# Fitting a helical minibinder to a DUF2508 protein

The starting design is a 92-residue minibinder that lays two helices against a largely helical target, a DUF2508 family protein from Eubacteriales. The structures and binding outcomes described here are all computed, not measured.

Target sequence: MRVFSFPFGKKKVPSPLELRQAQLLEDLTETRRQLAAARCLFQQASDQDLVAASVYEINALQARYSYLLHQAKLHEVRRSAWAAS

Starting design: DDDDFEEIIKEFRKEYYKEILPILELLVNFAKRLRARAEDDDDDDGEYKRRKLRRVIKVIRSAFEEAMALVEGTGDPEEQAKLEAARRRLRR

Here is the predicted structure of the unmutated complex.
């Protein structure tokens, strides 16, 4: 069962690098969606314990987003080193 | 393909600031409300509430440090100044 889609017209199985790029973009997109949902919960919650839990969730999602951006940067550096080699 | 990926990542970095700054401002406002409640409460639970407040503030401060590190990569000093101003509101 496919979890993501590939461009039409290209039959070949994606390379390891292409799979990595697609996974990073999917994870970034999902993390942004989760962050927006956590923001909404934070703004709607009236229970102070639920609001505090939302703070921790927002922080974790932000850290994940930052991590994924760093991984994308490392992916570019590693790819360039291989090309130069 | 690789040029497309790099450009897409640049957009995610730019959108990160736009999304995170309002969230951080909301968190600062929450921390201020929590502090006011902890100060008004004279019972034995006050120390527990103050300890919980300190943990929440620490988490928010860490979130600001992460955001400032990422915005530094964009080189936009206005974004950095706005984040720093919001962070200063957390202190009192």
């Amino acid at each position: 069962m496919r979890v993501f889609s590939f461009p039409f017209g290209k039959k070949k199985v994606p390379s390891p690098l292409e799979l990595r790029q697609a996974q990073l973009l999917e994870d970034l997109t999902e993390t942004r969606r989760q962050l927006a949902a956590a923001r909404c919960l934070f703004q709607q919650a009236s229970d102070q314990d639920l609001v505090a839990a939302s703070v921790y969730e927002i922080n974790a999602l932000q850290a994940r987003y930052s991590y994924l951006l760093h991984q994308a940067k490392l992916h570019e550096v590693r790819r360039s080193a291989w090309a130069a080699s | 393909d690789d040029d497309d990926f790099e450009e897409i990542i640049k957009e995610f970095r730019k959108e990160y600031y736009k999304e995170i700054l309002p969230i951080l401002e909301l968190l600062v406002n929450f921390a201020k409300r929590l502090r006011a409640r902890a100060e008004d409460d004279d019972d034995d639970d006050g120390e527990y509430k103050r300890r919980k407040l300190r943990r929440v503030i620490k988490v928010i401060r860490s979130a600001f440090e992460e955001a400032m590190a990422l915005v530094e990569g964009t080189g936009d000093p206005e974004e950095q100044a706005k984040l720093e101003a919001a962070r200063r509101r957390l202190r009192r």

The binder's first helix does most of the touching. Its Phe5 and Phe12 cover the target around Leu25 and Leu28, its Tyr16 meets target Gln62 and Tyr65, and its Leu26, Leu27 and Phe30 gather around target Phe42. On the second helix, Val59 rests against target Tyr56 and Asn59, while Lys52 forms a salt bridge with target Asp49.

## Along the binder's two helices

The first variant combines E15A and E25D, and computed binding holds about level. Alanine at binder position 15 still touches target Arg32, suggesting that the acidic group is dispensable here. Position 25 has no lasting contact with the target either way. The starting design remains the running best.

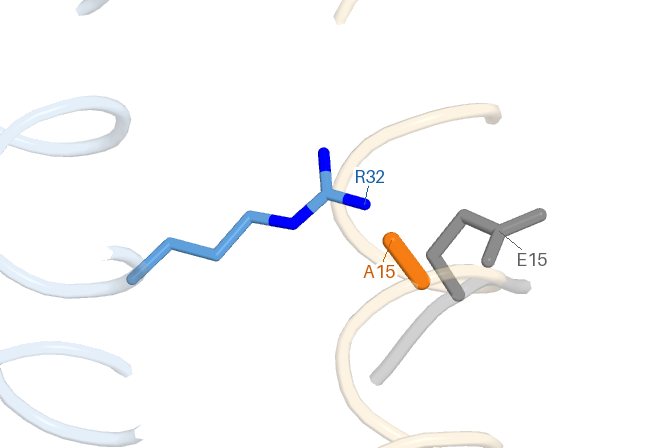
E15A beside target Arg32, with the old side chain in gray, the new one in orange and the target in blue. In every panel, a dashed line is a polar contact in that particular model; the text follows the consensus of the predictions, so the two can differ.

With E19Q, I20Y and R37N, computed binding goes down. Neutral glutamine gives up binder Glu19's salt bridge to target Arg32, and the tyrosine, despite its size, only grazes target Gln62, where isoleucine had packed. Position 37 stays at the fringe, near target Gln48. The cost cannot be assigned to one mutation.

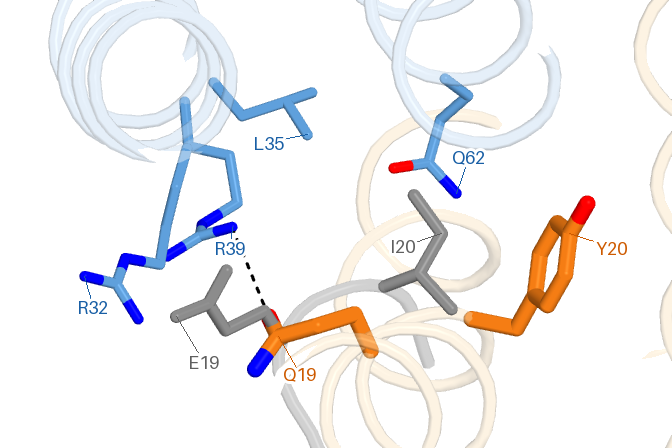
E19Q and I20Y with target Arg32, Leu35, Arg39 and Gln62.

Pairing R37F with V59S sends computed binding down. The new phenylalanine leans on target Gln48, while the serine keeps touching target Tyr56 and trades packing against Asn59 for a hydrogen bond. One possible reading is that a small polar group poorly replaces valine's hydrophobic surface.

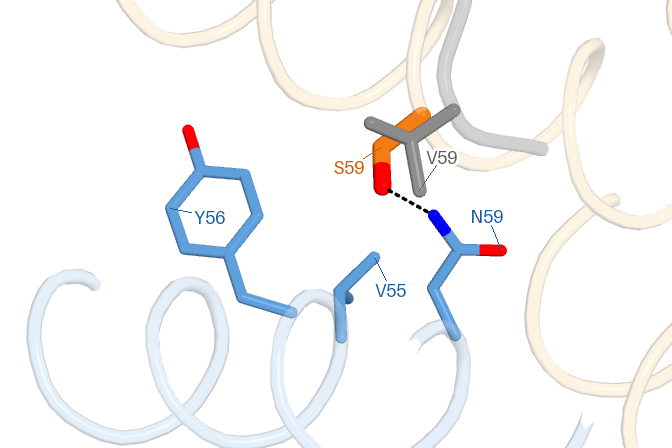
V59S among target Val55, Tyr56 and Asn59.

Next come F5L, I8L and R37G, and computed binding drops. Binder Phe5 spans target Gln21, Leu25, Ala72 and His75, whereas leucine reaches just Gln21 and Glu76. Binder Leu8 only brushes target Leu25, and Gly37 gives up a marginal contact. Losing the ring that bridges two target helices is a plausible cause, though glycine can also weaken a helix.

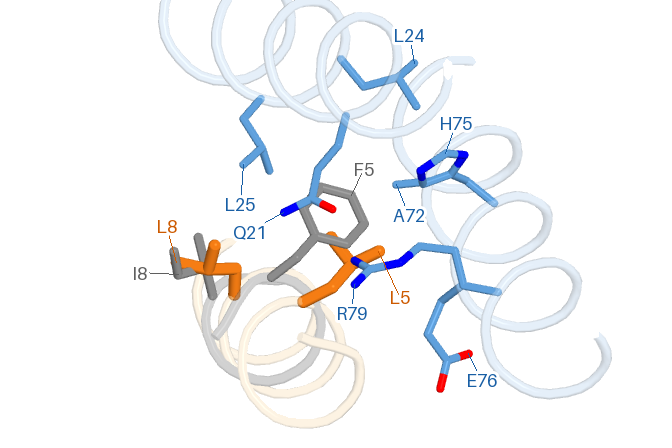
F5L and I8L with target Gln21, Leu25, Ala72, His75 and Glu76.

## Around target Phe42 and Gln62

When F30K and G73E are made together, computed binding goes up. Binder Phe30 had rested on target Phe42, Val51, Ala52 and Val55. Lysine keeps Phe42 and Val51, adds Gln43, and hydrogen-bonds to the target backbone at Gln43 and Ala45. Its hydrocarbon stem suits packing, and its charged tip suits backbone carbonyls.

Binder position 73 stays off the interface, so the lysine is the likelier contributor, although it is not tested alone. The gain comes despite binder Glu19 leaving target Arg32 for Leu35 and Ala36. Both mutations enter the running best.

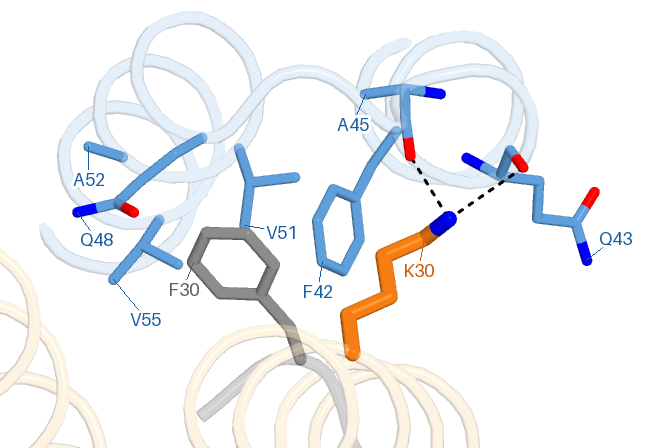
F30K with target Phe42, Gln43, Ala45, Val51, Ala52 and Val55.

V59L with A63T takes computed binding down sharply. The leucine exchanges target Tyr56 for Ile58. The threonine hydrogen-bonds to target Gln62, previously bonded to the alanine's backbone, and binder Tyr16 loses its own bond to that glutamine. Both side chains grow, so the second helix may have trouble seating these shapes.

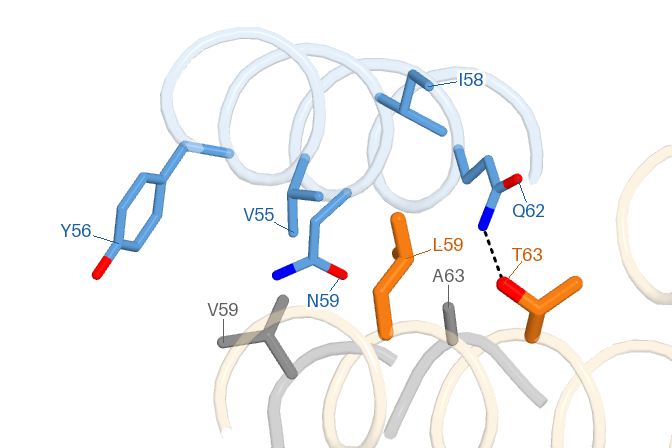
V59L and A63T with target Val55, Tyr56, Ile58, Asn59 and Gln62.

The variant carrying E19A and I20F shows lower computed binding. Alanine loses the glutamate's contacts with target Leu35 and Ala36, while phenylalanine keeps target Gln62 and picks up Leu35. This exchange does not clearly explain the decline, but both aromatics tried at binder position 20 have now accompanied one.

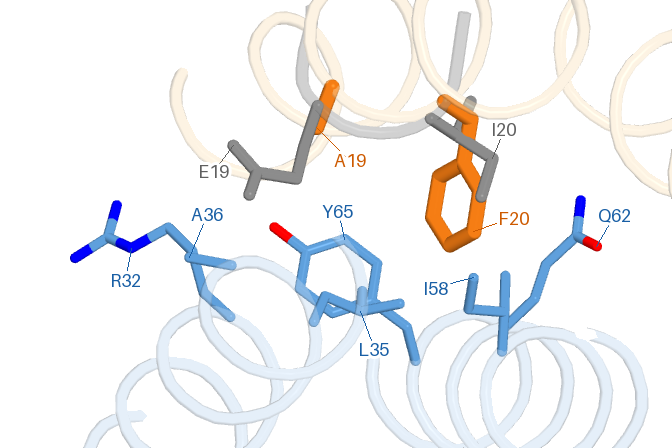
I20F and E19A near target Arg32, Leu35, Ala36 and Gln62.

Under L26A, L27Y and K30Q, computed binding falls steeply. Binder Ala26 retains target Phe42 but loses Gln43, and binder Gln30 lacks the lysine's hydrogen bonds to the target backbone. The tyrosine adds target Ile58 to the leucine's contacts, so suspicion falls mainly on positions 26 and 30.

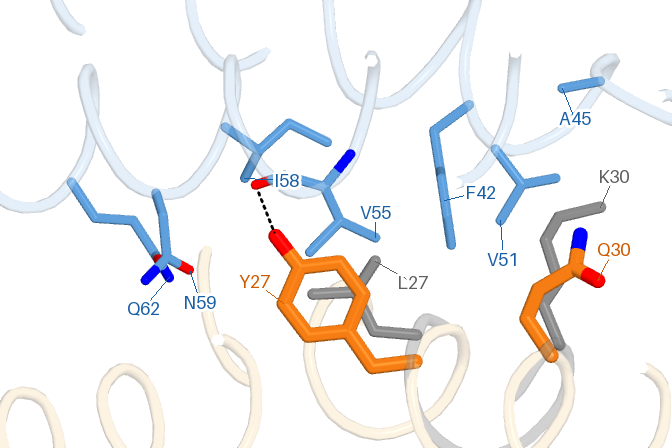
K30Q and L27Y with target Phe42, Ala45, Val51, Val55 and Ile58.

## Target Tyr65 and the surfaces on either side

F12Y and L53Y together bring computed binding far down. Binder Phe12 nestles among target Leu25, Leu28, Thr29, Arg32 and Tyr65. Tyrosine there hydrogen-bonds to Thr29 but loses Leu25 and a backbone hydrogen bond to Tyr65, hinting that the site accommodates a hydroxyl poorly. Binder position 53 loses only a faint touch on target Gln48.

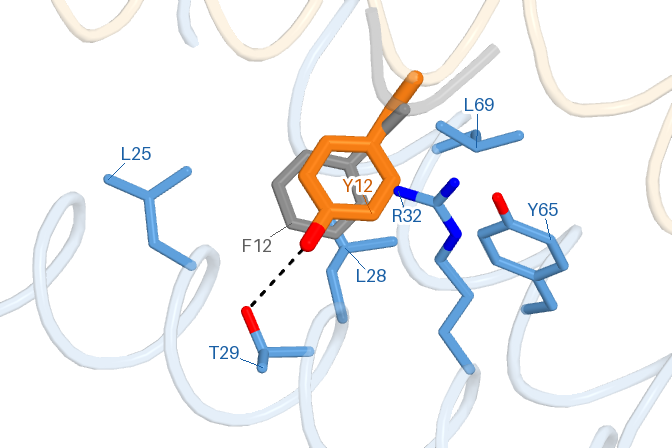
F12Y among target Leu25, Leu28, Thr29, Arg32 and Tyr65.

Y16F plus V59I leaves computed binding essentially unchanged. Without its hydroxyl, the ring at binder position 16 loses a hydrogen bond to target Gln62, yet still lies against Gln62 and Tyr65 and adds Leu35. Isoleucine, branched near the backbone like valine, keeps the same target partners. Neither mutation is carried forward from this variant.

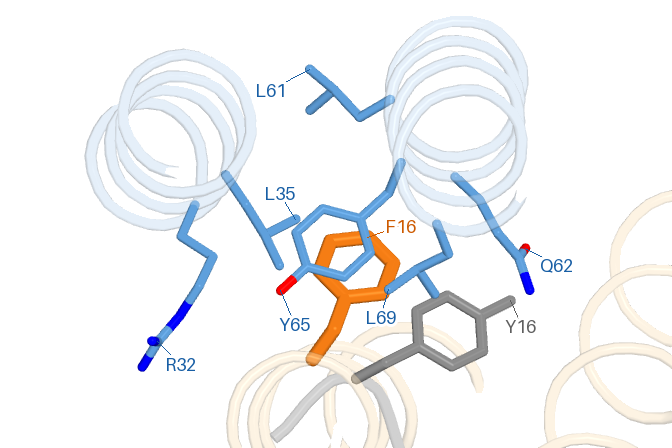
Y16F with target Leu35, Gln62, Tyr65 and Leu69.

After D2G, E6S and K49E, computed binding is about where it was. Binder positions 2 and 6 surrender salt bridges to target Arg79, but serine replaces a repulsion from target Glu76 with a hydrogen bond. Binder Glu49 gains a hydrogen bond to target Gln48 while sitting near the like-charged Asp49. These effects may cancel, and the running best stands.

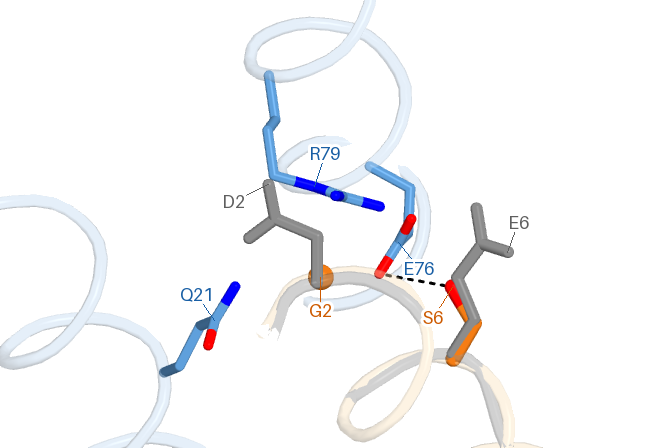
D2G and E6S with target Gln21, Glu76 and Arg79.

Combining I23V, L34A and E73L produces a large fall in computed binding. The shorter Val23 of the binder no longer reaches target Leu35, and its Ala34 loses the leucine's hold on target Gln48 and Val51. Position 73 remains out of contact. Trimming two hydrophobic side chains at once probably removes useful packing.

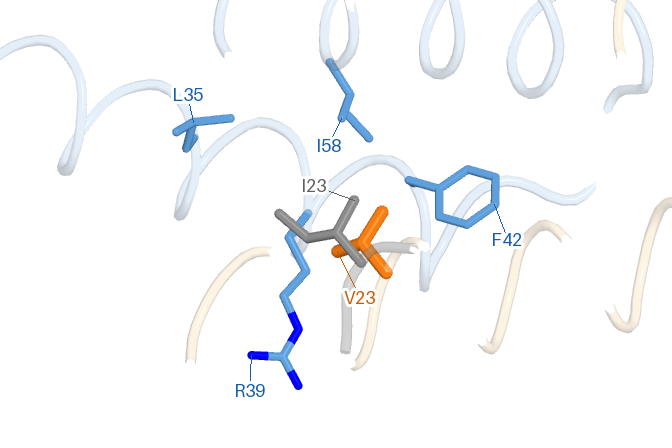
I23V with target Leu35, Arg39, Phe42 and Ile58.

With E6Y, F12Y and V56F, computed binding goes down a long way. Binder Tyr6 trades a salt bridge to target Arg79 for hydrogen bonds to His75 and the Glu76 backbone, and binder Phe56 swaps target Val55 for Tyr56. Binder Tyr12 keeps the phenylalanine's contacts and bonds to target Thr29. The contacts offer little explanation, though F12Y now features in two steep declines.

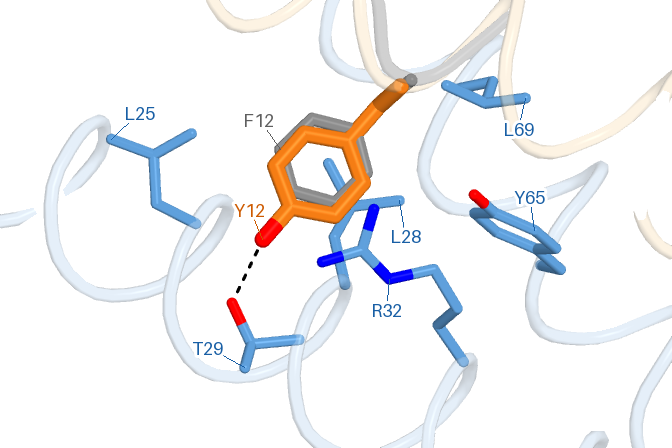
F12Y with target Leu25, Leu28, Thr29, Arg32, Tyr65 and Leu69.

## The target stretch from Gln48 to Leu69

L53F and R55K lower computed binding. Before and after mutation, binder position 53 only skims target Gln48, and position 55 only skims target Tyr56. These local contacts do not account for the result.

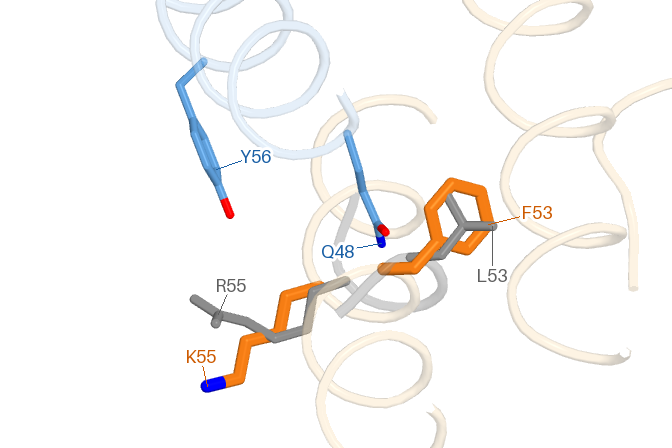
R55K and L53F near target Gln48 and Tyr56.

For E66Q with A67T, computed binding goes down. Binder Glu66 had packed against target Gln62, whereas glutamine makes only glancing contact with Asn59, Gln62 and Ala63. The threonine gains a hydrogen bond to Gln62, which alanine had hardly reached. An added hydrogen bond evidently does not guarantee a better prediction.

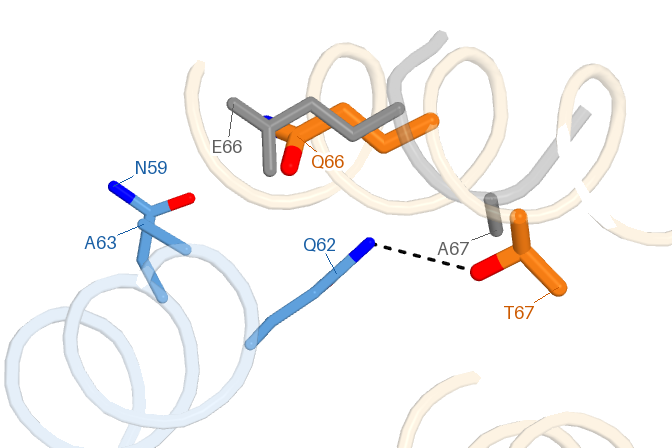
E66Q and A67T with target Asn59, Gln62 and Ala63.

Bringing together Y16F, L27Y and K49E moves computed binding up. Binder Phe16 gives up the hydrogen bond to target Gln62 but extends its packing from Gln62 and Tyr65 to Ser66 and Leu69. Binder Tyr27 reaches target Ile58 as well as Phe42 and Val55, and binder Glu49 bonds to target Gln48 through its side chain instead of its backbone. All three join the running best.

Each appeared earlier in a level or much poorer variant, so their companions seem to matter, and none earns sole credit. Binder Glu19's bond to the backbone of target Ala36 disappears here, as it does in level and poorer variants, suggesting that it decides little.

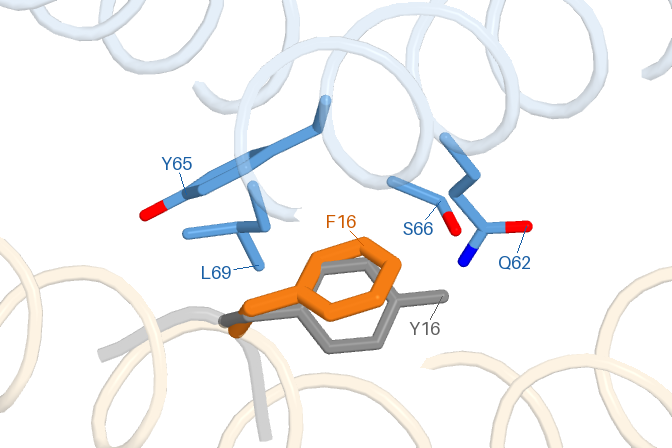
Y16F with target Gln62, Tyr65, Ser66 and Leu69.

## The two ends of the interface

F5E together with L26A pulls computed binding down. The glutamate forms a salt bridge with target Arg79 but abandons the ring's contacts with Leu25, Ala72 and His75. The alanine keeps target Phe42 while losing Arg39 and Gln43. A new charge pair apparently cannot repay so much lost packing.

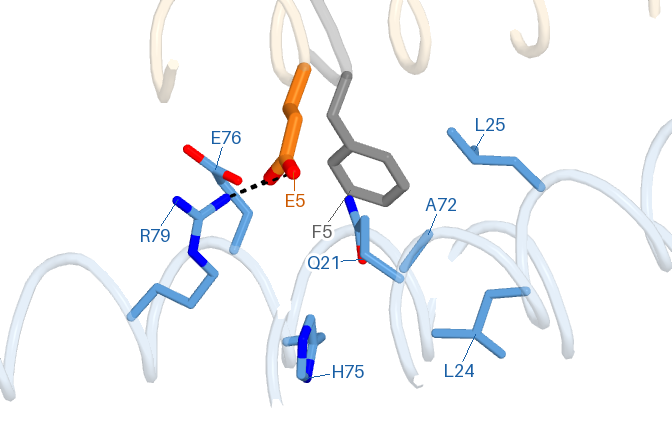
F5E with target Gln21, Leu25, Ala72, His75 and Arg79.

Given L26H and K52L, computed binding declines. The histidine merely brushes target Gln43, where leucine had covered Arg39, Phe42 and Gln43. Binder Leu52 touches target Gln48, Asp49 and Ala52 but cannot form the lysine's salt bridge to Asp49. The whole binder also shifts on the target, so the effects may extend beyond either site.

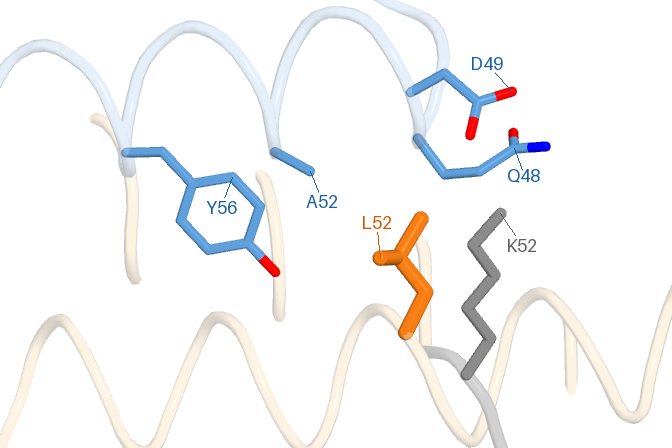
K52L with target Gln48, Asp49, Ala52 and Tyr56, with the old binder laid onto the new pose.

A variant with K52R, V56L and T74D sees computed binding go down. Arginine preserves the salt bridge to target Asp49, leucine adds target Ala52 to valine's partners, and position 74 stays clear of the target. Binder Lys30 loses contact with target Val51, but the contacts give no firm explanation.

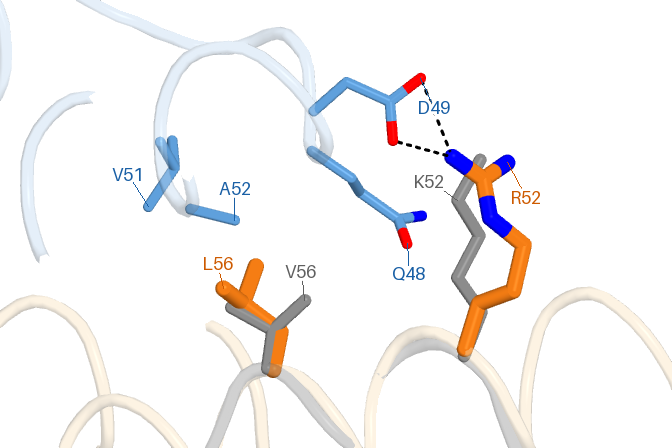
V56L and K52R with target Gln48, Asp49, Val51 and Ala52.

## The interface as a whole

The best design overall carries Y16F, L27Y, F30K, K49E and G73E. Its computed binding is far above that of the start, and its interface is predicted with confidence.

Final design: DDDDFEEIIKEFRKEFYKEILPILELYVNKAKRLRARAEDDDDDDGEYERRKLRRVIKVIRSAFEEAMALVEETGDPEEQAKLEAARRRLRR

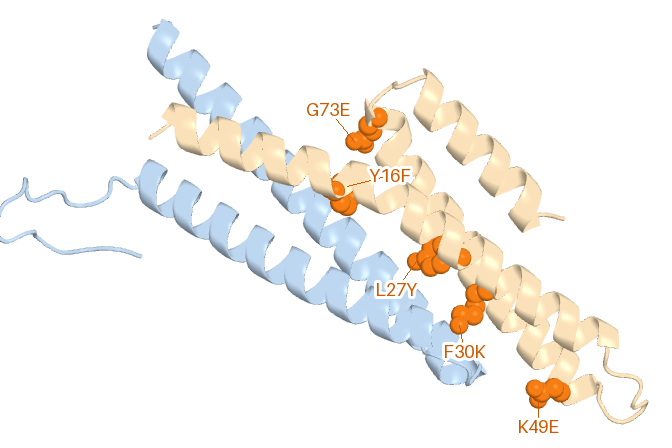
The final complex, with the target in pale blue, the binder in pale orange and side chains that differ from the start as orange spheres.

Because mutations always came in groups, the preferences of single positions are inferences. The predictions favor a stripe of aromatic rings along the binder's first helix: Phe5 against target Leu25, Ala72 and His75, Phe12 against target Leu28 and Tyr65, Phe16 against target Tyr65 and Leu69, and Tyr27 against target Phe42, Val55 and Ile58. Beside target Phe42, they favor a full-sized leucine at binder position 26 and a lysine at 30 that both packs and bonds to the target backbone.

On the second helix, the predictions favor Glu49 and Lys52 as polar partners for target Gln48 and Asp49, with compact valines at 56 and 59, although isoleucine appears tolerated at 59. They argue against replacing the binder's Phe5, adding a hydroxyl at 12, placing an aromatic at 20, enlarging 56, or shortening the hydrophobic side chains at 23, 26 and 34. On this target, giving up established packing for a new hydrogen bond or salt bridge generally comes with lower computed binding.